The starting design is a nanobody, and its target is a tail assembly chaperone from Actinomycetaceae, or possibly one domain of it. The nanobody initially has no well-defined position on the target. Nothing here is assayed: all structures and effects on binding are model predictions.

Target: MTTPNQNTTVLTLATIRKDAPKPAEERTFIFRIAQGKEITFGDALRWTGERALRAKPLIDALTGDGVELGVNQAMKYWLSEEDYAELAAADMSAIDRLTLFKQVVSWATAGLSVGE

Starting design: DVQLVESGGGLVQPGGSLRLSCAASGRNLDFYSNGWFRQAPGKEREFVVAINWLDRTKDAVSLEGRFTISRDNAKNTVYLQINSLRPEDTAVYYCASARKISLYVPTEESDYAYWGQGTLVTVSS

Modelled complex:
């Protein structure tokens, strides 16, 4: 077993992750549209790989770095196709949908400063 | 029809403070970005500060944090708190409401569809 010599600095993904929140498992946000009908929002700021790349416009919008993103398009990036279809078909007003989205964004960005 | 009415302008001394109000009808401001712009004599209208529907805010860096936006959703009203007033803050101040709902805080004049008629703030000794 060897250790790095004194002239070498090694940085690992595990070291970077020591400063990030340590979830026991991926947290989710569940919205129950009706009895027996639920949709699930994943913790998009922690997605990695191809999942994060496909959702980059959403992730950029949540972190304040990206281009303008509408609520409907954000929901498409955030939800599975099945859950998005379920939400689209729900008996919900535009105000209900905006209110839900505000709650989900607040949950996803918990710990980030409001008004950055 | 959306209407925005500013109030609270007037004559103030340098170093003073002033709070402007923007009362809205025809639109629920809770679900839109709302901003303040100003136009000094002989100058182009410039961005001051805005708040989006997620309560994220952005201010013009050159104003050094002296301008703070807030809102009271029960009164459908947006406020501009101006502190440490300087003569160069003399301007007509305009309230504006965004063209569409966005996750970002819009800072460009073209992002805003509805405008008030403005309220004059004059800073003089």

Residues are numbered sequentially along each chain, not by an antibody scheme. Every substitution is in the binder, in one of its three binding loops, CDR1, CDR2 and CDR3.

## Variant 1: positions 53 and 104

In the computation, Trp53 to Asp in CDR2 with Tyr104 to Gln in CDR3 is predicted to weaken binding. Both trade an aromatic ring for a smaller polar group, leaving less surface to bury. Neither design docks convincingly, though, so contacts cannot explain the result. The starting design stays.

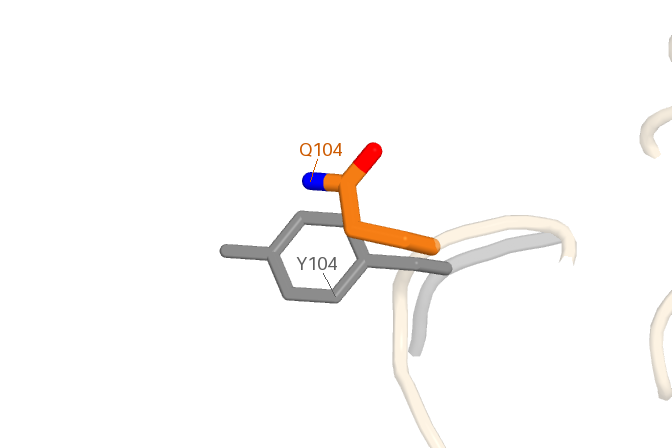
Tyr104 to Gln, with the old binder laid onto the new pose, the old side chain gray and the new one orange; target residues, blue in these close-ups, are too distant to be drawn. The close-ups each come from a single predicted structure, whose polar contacts are dashed; the text goes by what most predictions agree on, which may be fewer bonds.

## Variant 2: positions 56, 101 and 104

Swapped into the starting design, Arg56 to Met, Ile101 to Arg and Tyr104 to Val barely alter predicted binding. Contacts do appear: Met56 lies against the target's Leu62, Arg101 against its Leu98 and Val104 against its Val67. All these partners are hydrophobic, a first clue to the surface on offer, but the substitutions are not kept.

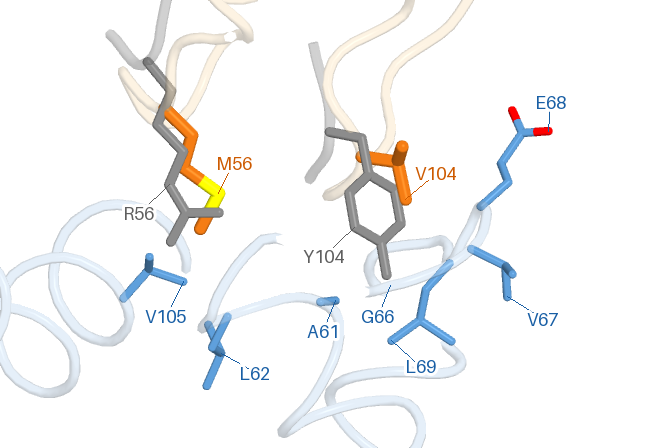
Tyr104 to Val and Arg56 to Met, near target residues including Leu62, Val67 and Glu68.

## Variant 3: positions 31, 56 and 99

Together, Phe31 to Tyr, Arg56 to Phe and Arg99 to Tyr push predicted binding sharply upward. The binder now has a defined pose. Tyr31, in CDR1, rests on the target's helical Ile95 and Leu98, and Phe56 covers its Leu62 and Val105, while Tyr99, in CDR3, finds no lasting partner. Losing two charges and gaining rings plausibly suits this greasy surface, although no substitution can be credited alone. All three are carried forward in the best design so far.

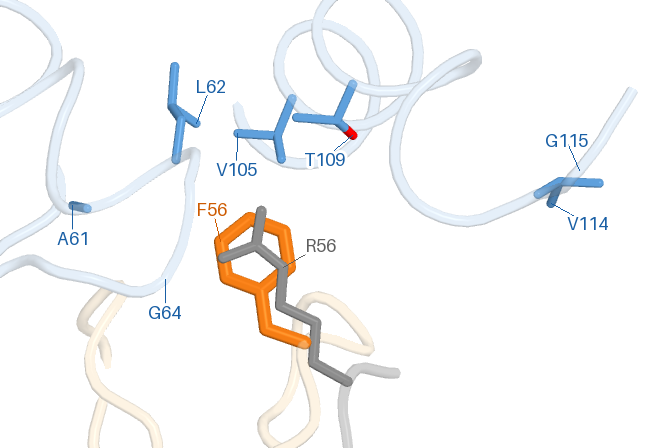
Arg56 to Phe, among target residues including Leu62, Val105 and Val114.

## Variant 4: positions 31 and 103

With Tyr31 to Arg and Leu103 to Ile, engagement with the target is predicted to fade badly. The defined pose is lost. In the best design so far, Leu103 of CDR3 nestles against the target's Ala61 and Phe101, and its backbone hydrogen-bonds to that of the target's Leu69. Isoleucine branches closer to the backbone and may disturb that fit, while Arg31 brings charge to a hydrophobic patch. Neither is kept.

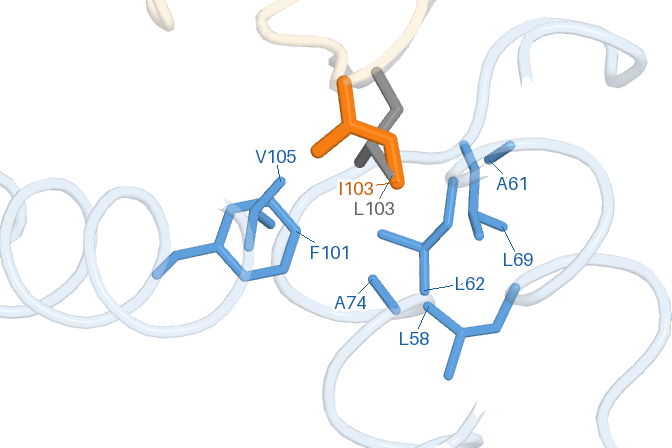
Leu103 to Ile, near the target's Ala61, Leu69 and Phe101.

## Variant 5: positions 31, 56 and 102

In the variant with Tyr31 to Phe, Phe56 to Leu and Ser102 to Tyr, the binder's predicted hold is weaker. Phe31 keeps the old packing and adds the target's Thr99, and Tyr102 presses on the target loop from Glu68 to Gly70, which serine only grazed. However, Leu56 merely brushes the surface and leaves the target's Leu62, and the salt bridge from binder Lys100 to target Glu68 breaks. These losses seem to outweigh the added packing, and the variant is dropped.

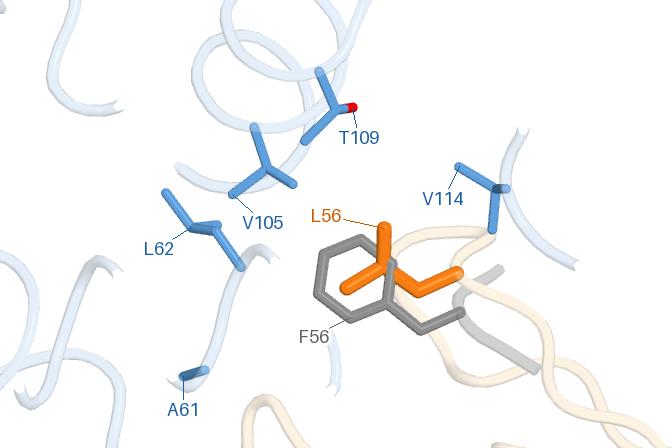
Phe56 to Leu, near the target's Ala61, Leu62, Val105 and Val114.

## Variant 6: positions 53, 100 and 101

Combining Trp53 to Phe, Lys100 to Leu and Ile101 to Gly is predicted to weaken binding greatly. No reliable pose remains. Trp53 had spanned the target's Val71, Leu98 and Phe101, with a backbone hydrogen bond to its Lys102, and Ile101 had shared Val71 and Leu98. Shrinking both probably leaves that patch poorly covered, and Leu100 cannot pair with the target's Glu68. None is kept.

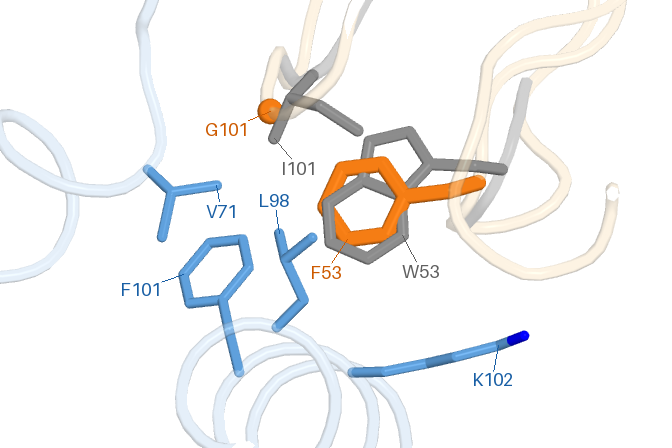
Trp53 to Phe and Ile101 to Gly, beside the target's Val71, Leu98, Phe101 and Lys102.

## Variant 7: positions 54, 101 and 104

Placed in the best design so far, Leu54 to Met, Ile101 to Leu and Tyr104 to Leu severely impair predicted binding. The binder stops docking in a definite way. Leu54 had sat against the target's Phe101 and Lys102, and Tyr104 against its Glu68. All the replacements are hydrophobic, so shape may matter as much as greasiness, but the contacts identify no culprit. The variant is set aside.

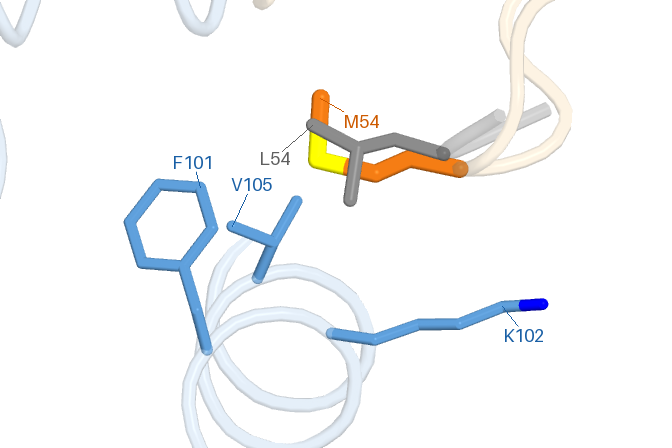
Leu54 to Met, beside the target's Phe101, Lys102 and Val105.

## Variant 8: positions 31, 53 and 56

Tyr31 to Phe, Trp53 to Phe and Phe56 to Arg together push predicted binding steeply downward. Again the pose dissolves. Phe31 still docked in variant 5, so suspicion falls on CDR2, where a smaller ring faces the target's Val71, Leu98 and Phe101 and a charge faces its Leu62 and Val105. Nothing is carried forward.

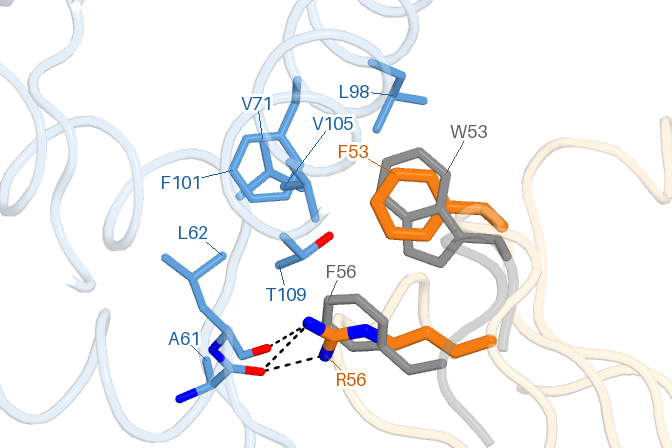
Phe56 to Arg and Trp53 to Phe, near the target's Leu62, Val71, Leu98, Phe101 and Val105.

## Variant 9: positions 31, 54 and 103

With Tyr31 to Arg, Leu54 to Tyr and Leu103 to Phe, modelled engagement falls a long way. The binder has no settled position. As in variant 4, arginine replaces the ring that covered the target's Ile95 and Leu98. The two larger side chains might also crowd the target's Phe101, which both leucines touched, but the effects cannot be separated. The variant is discarded.

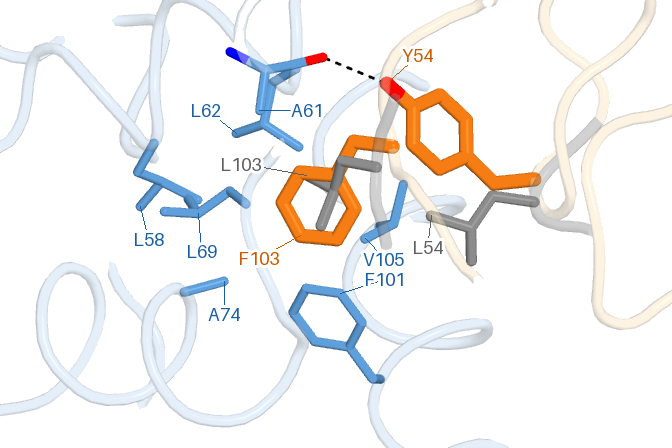
Leu103 to Phe and Leu54 to Tyr, around the target's Ala61, Leu69, Phe101 and Val105.

## Variant 10: positions 101 and 103

With Ile101 to Thr and Leu103 to Phe, the binder's predicted hold is about unchanged. Phe103 keeps leucine's contacts and extends to the target's Leu62, Leu69 and Val105, so the ring can fit and is unlikely to explain variant 9 alone. Thr101 retains the target's Leu98 but releases its Val71, possibly offsetting any gain. Neither substitution is adopted.

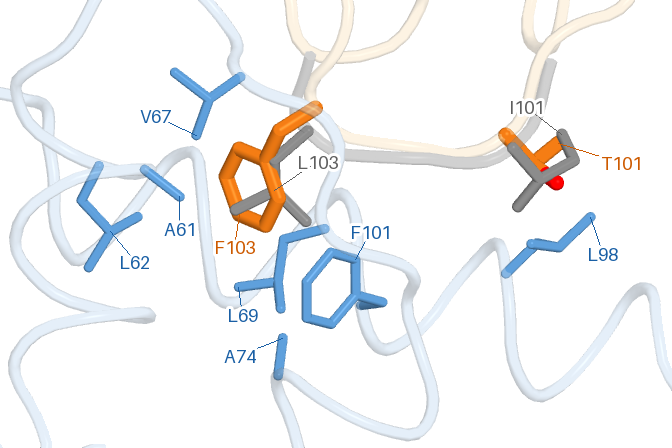
Leu103 to Phe and Ile101 to Thr, near the target's Ala61, Leu62, Leu69, Leu98 and Phe101.

## Variant 11: positions 101, 103 and 104

The combination of Ile101 to Val, Leu103 to His and Tyr104 to Leu is predicted to weaken binding markedly. The pose shifts. His103 leaves the target's Phe101 and Leu69 and hydrogen-bonds to the backbone of its Asp65, as though the polar ring prefers the loop to the hydrophobic pocket. Val101 loses steady contact, Leu104 only skims the target, and the salt bridge to the target's Glu68 disappears. None is kept.

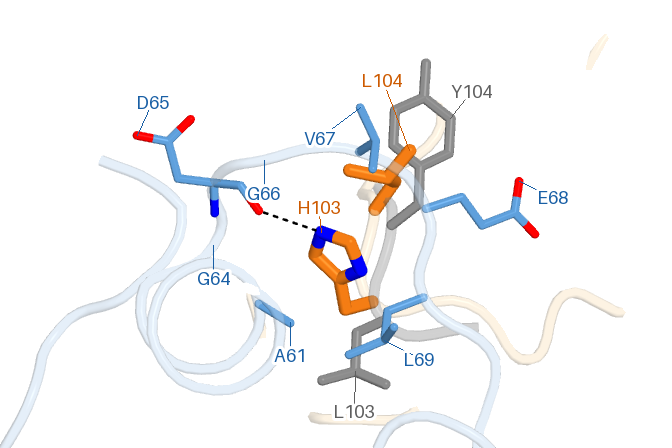
Leu103 to His and Tyr104 to Leu, beside the target's Ala61 and its Gly64 to Leu69 stretch.

## Variant 12: positions 57, 100 and 101

Swapped into the best design so far, Thr57 to Leu, Lys100 to Arg and Ile101 to Ala boost predicted binding. Arg100 preserves the salt bridge to the target's Glu68. Ala101 gives up isoleucine's packing but forms a backbone-to-backbone hydrogen bond with the target's Val71, perhaps because a small side chain lets the chains approach. Leu57, in CDR2, grazes the target's Gly115 and Glu116, which threonine did not, and the binder's Tyr31 gains a hydrogen bond to the target's Thr99. All three are carried forward.

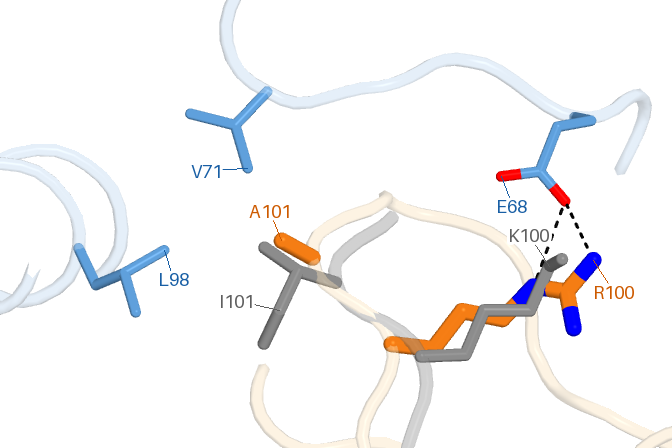
Ile101 to Ala and Lys100 to Arg, beside the target's Glu68, Val71 and Leu98.

## Variant 13: positions 54 and 56

Leu54 to Ala with Phe56 to Ala pushes predicted binding far down. The pose is lost. Leu54 had covered the target's Phe101, Lys102 and Val105, and Phe56 its Leu62, Val105 and Val114. Methyl groups cannot span that surface, which suggests that at least one of these larger side chains is an anchor. Both are retained.

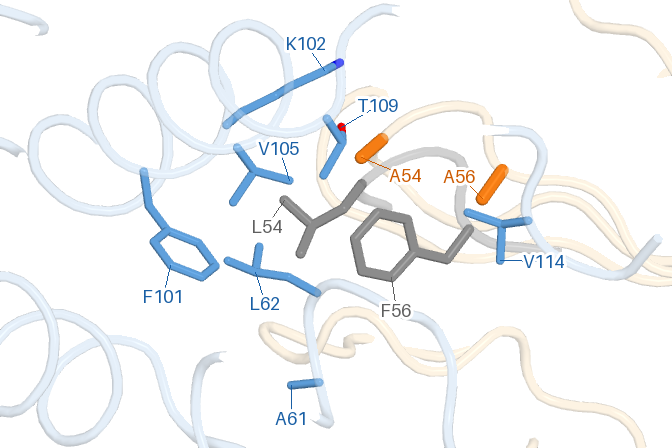
Leu54 to Ala and Phe56 to Ala, facing the target's Leu62, Phe101, Lys102, Val105 and Val114.

## Variant 14: positions 56, 57 and 99

With Phe56 to Arg, Leu57 to Tyr and Tyr99 to Leu, engagement is expected to fade. Arg56 still touches the target's Leu62 and hydrogen-bonds to the backbone there and at Ala61, but abandons its Val105 and Val114. Tyr57 makes no steady contact, and Leu99 misses the target's Leu98, which Tyr99 now reaches. A new salt bridge from binder Asp55 to target Lys102 apparently cannot repay the lost packing. The variant is dropped.

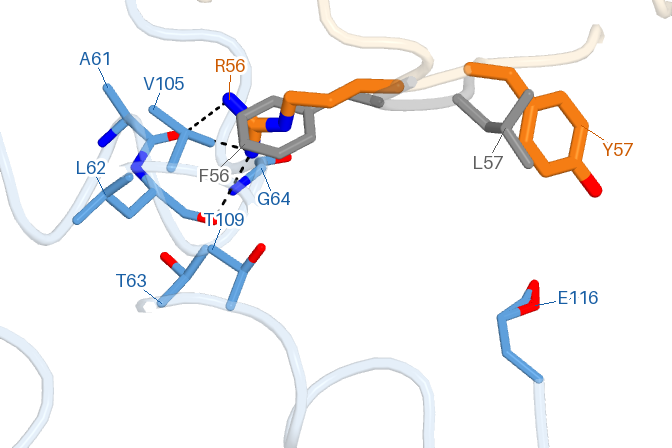
Phe56 to Arg and Leu57 to Tyr, near the target's Ala61, Leu62, Val105 and Glu116.

## Variant 15: positions 31, 56 and 100

In the variant with Tyr31 to Phe, Phe56 to Arg and Arg100 to Lys, the modelled hold is weaker. Lys100 still pairs with the target's Glu68. Phe31 packs as before but lacks the hydroxyl to bond with the target's Thr99, and Arg56 again trades hydrophobic coverage for polar contacts, plausibly a poor exchange. None is kept. Variant 8 shared the first two substitutions and lost its pose, hinting that the binder's Trp53 matters, though the backgrounds differ.

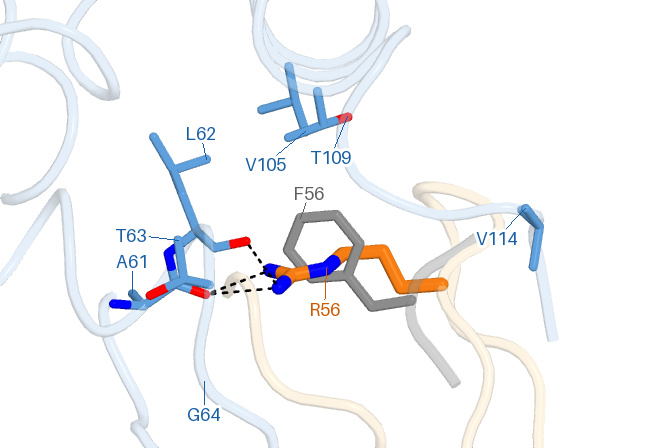
Phe56 to Arg, near the target's Ala61, Leu62, Val105 and Val114.

## Variant 16: positions 57, 99 and 103

Taken together, Leu57 to Gln, Tyr99 to Asn and Leu103 to Phe are predicted to weaken binding substantially. Neither Gln57 nor Asn99 holds a target contact. Phe103 stays in its pocket, yet CDR3 loses its backbone bonds to the target's Leu69 and Val71 and its salt bridge to Glu68. Since Phe103 kept its backbone bond in variant 10, one possibility is that Tyr99 helps hold CDR3 in shape. The variant is set aside.

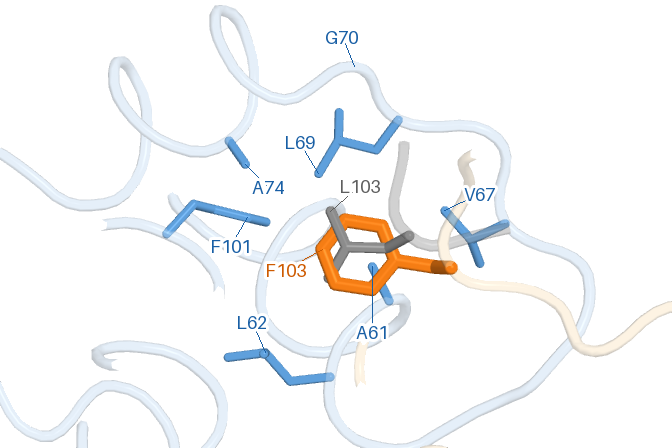
Leu103 to Phe, among the target's Ala61, Leu62, Leu69, Ala74 and Phe101.

## Variant 17: positions 57 and 103

Introduced into the best design so far, Leu57 to Arg and Leu103 to Phe boost predicted binding. With Tyr99 in place, Phe103 keeps the backbone bond to the target's Leu69 and all of leucine's packing, and also reaches the target's Val105. Arg57 only brushes the target's Val114 and Gly115, and binder Asp30 gains a backbone hydrogen bond to target Lys102. A fuller pocket is a reasonable explanation, but Arg57 may contribute. Both are carried forward.

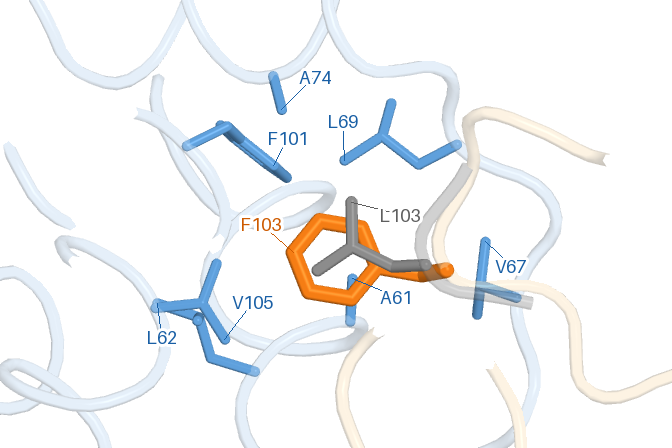
Leu103 to Phe, among the target's Ala61, Leu62, Leu69, Phe101 and Val105.

## Variant 18: positions 56 and 103

Phe56 to Trp with Phe103 to Arg pushes predicted binding sharply downward. No dependable pose survives. Arginine would bury a charge among the target's Ala61, Leu62, Leu69, Phe101 and Val105, which is usually costly. Tryptophan may also be too bulky where Phe56 met the target's Leu62, Val114 and Gly115. Neither is kept.

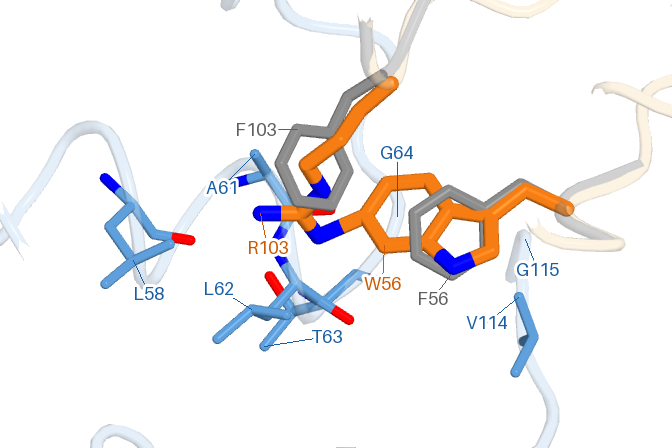
Phe103 to Arg and Phe56 to Trp, laid onto the earlier design's pose, near the target's Ala61, Leu62, Val114 and Gly115.

## The overall best design

Variant 17 is the best overall, with a well-defined modelled interface and far stronger predicted binding than the start. It differs from the start by Tyr31, Phe56, Arg57, Tyr99, Arg100, Ala101 and Phe103.

Final design: DVQLVESGGGLVQPGGSLRLSCAASGRNLDYYSNGWFRQAPGKEREFVVAINWLDFRKDAVSLEGRFTISRDNAKNTVYLQINSLRPEDTAVYYCASAYRASFYVPTEESDYAYWGQGTLVTVSS

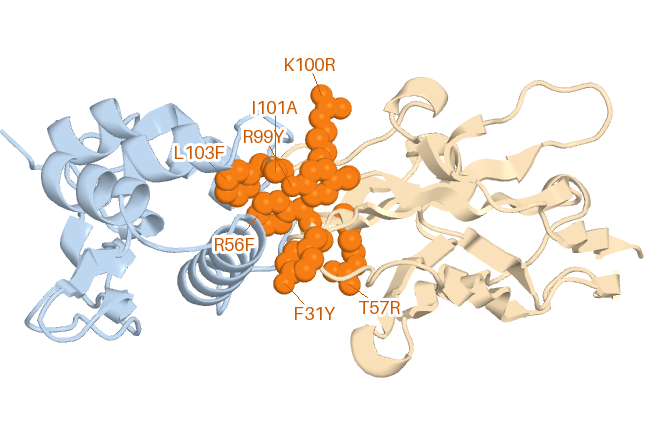
The whole final complex, with the target pale blue, the binder pale orange and the side chains that differ from the start as orange spheres.

## What this target wants

The predictions favor large hydrophobic side chains over the target's helices. On the binder, Phe103 fills the pocket around the target's Ala61, Leu62, Leu69, Phe101 and Val105, and leucine also fits there. Trp53, Leu54 and Phe56 cover the surface from the target's Val71 and Leu98 across Phe101 and Val105 to Leu62. Tyr31 and Tyr99 meet the target's Leu98, with Tyr31 also bonding to its Thr99.

Along the target's loop, the predictions favor polar partners: a positive charge at binder position 100 and a hydrogen bond from Ser102, both to the target's Glu68, with Tyr104 resting against it. A small residue at binder position 101 accompanies backbone pairing with the target's Val71. Binder position 57 is peripheral, and framework Arg71 sits near the target's Lys102, a possible repulsion that remains untested.

Because substitutions came in groups, the cautions are inferences. The predictions disfavor charge at binder positions 31, 56 and 103, smaller side chains at 53, 54, 56 and 99, and changes that gain an isolated contact while giving up hydrophobic coverage or CDR3's grip on the target loop.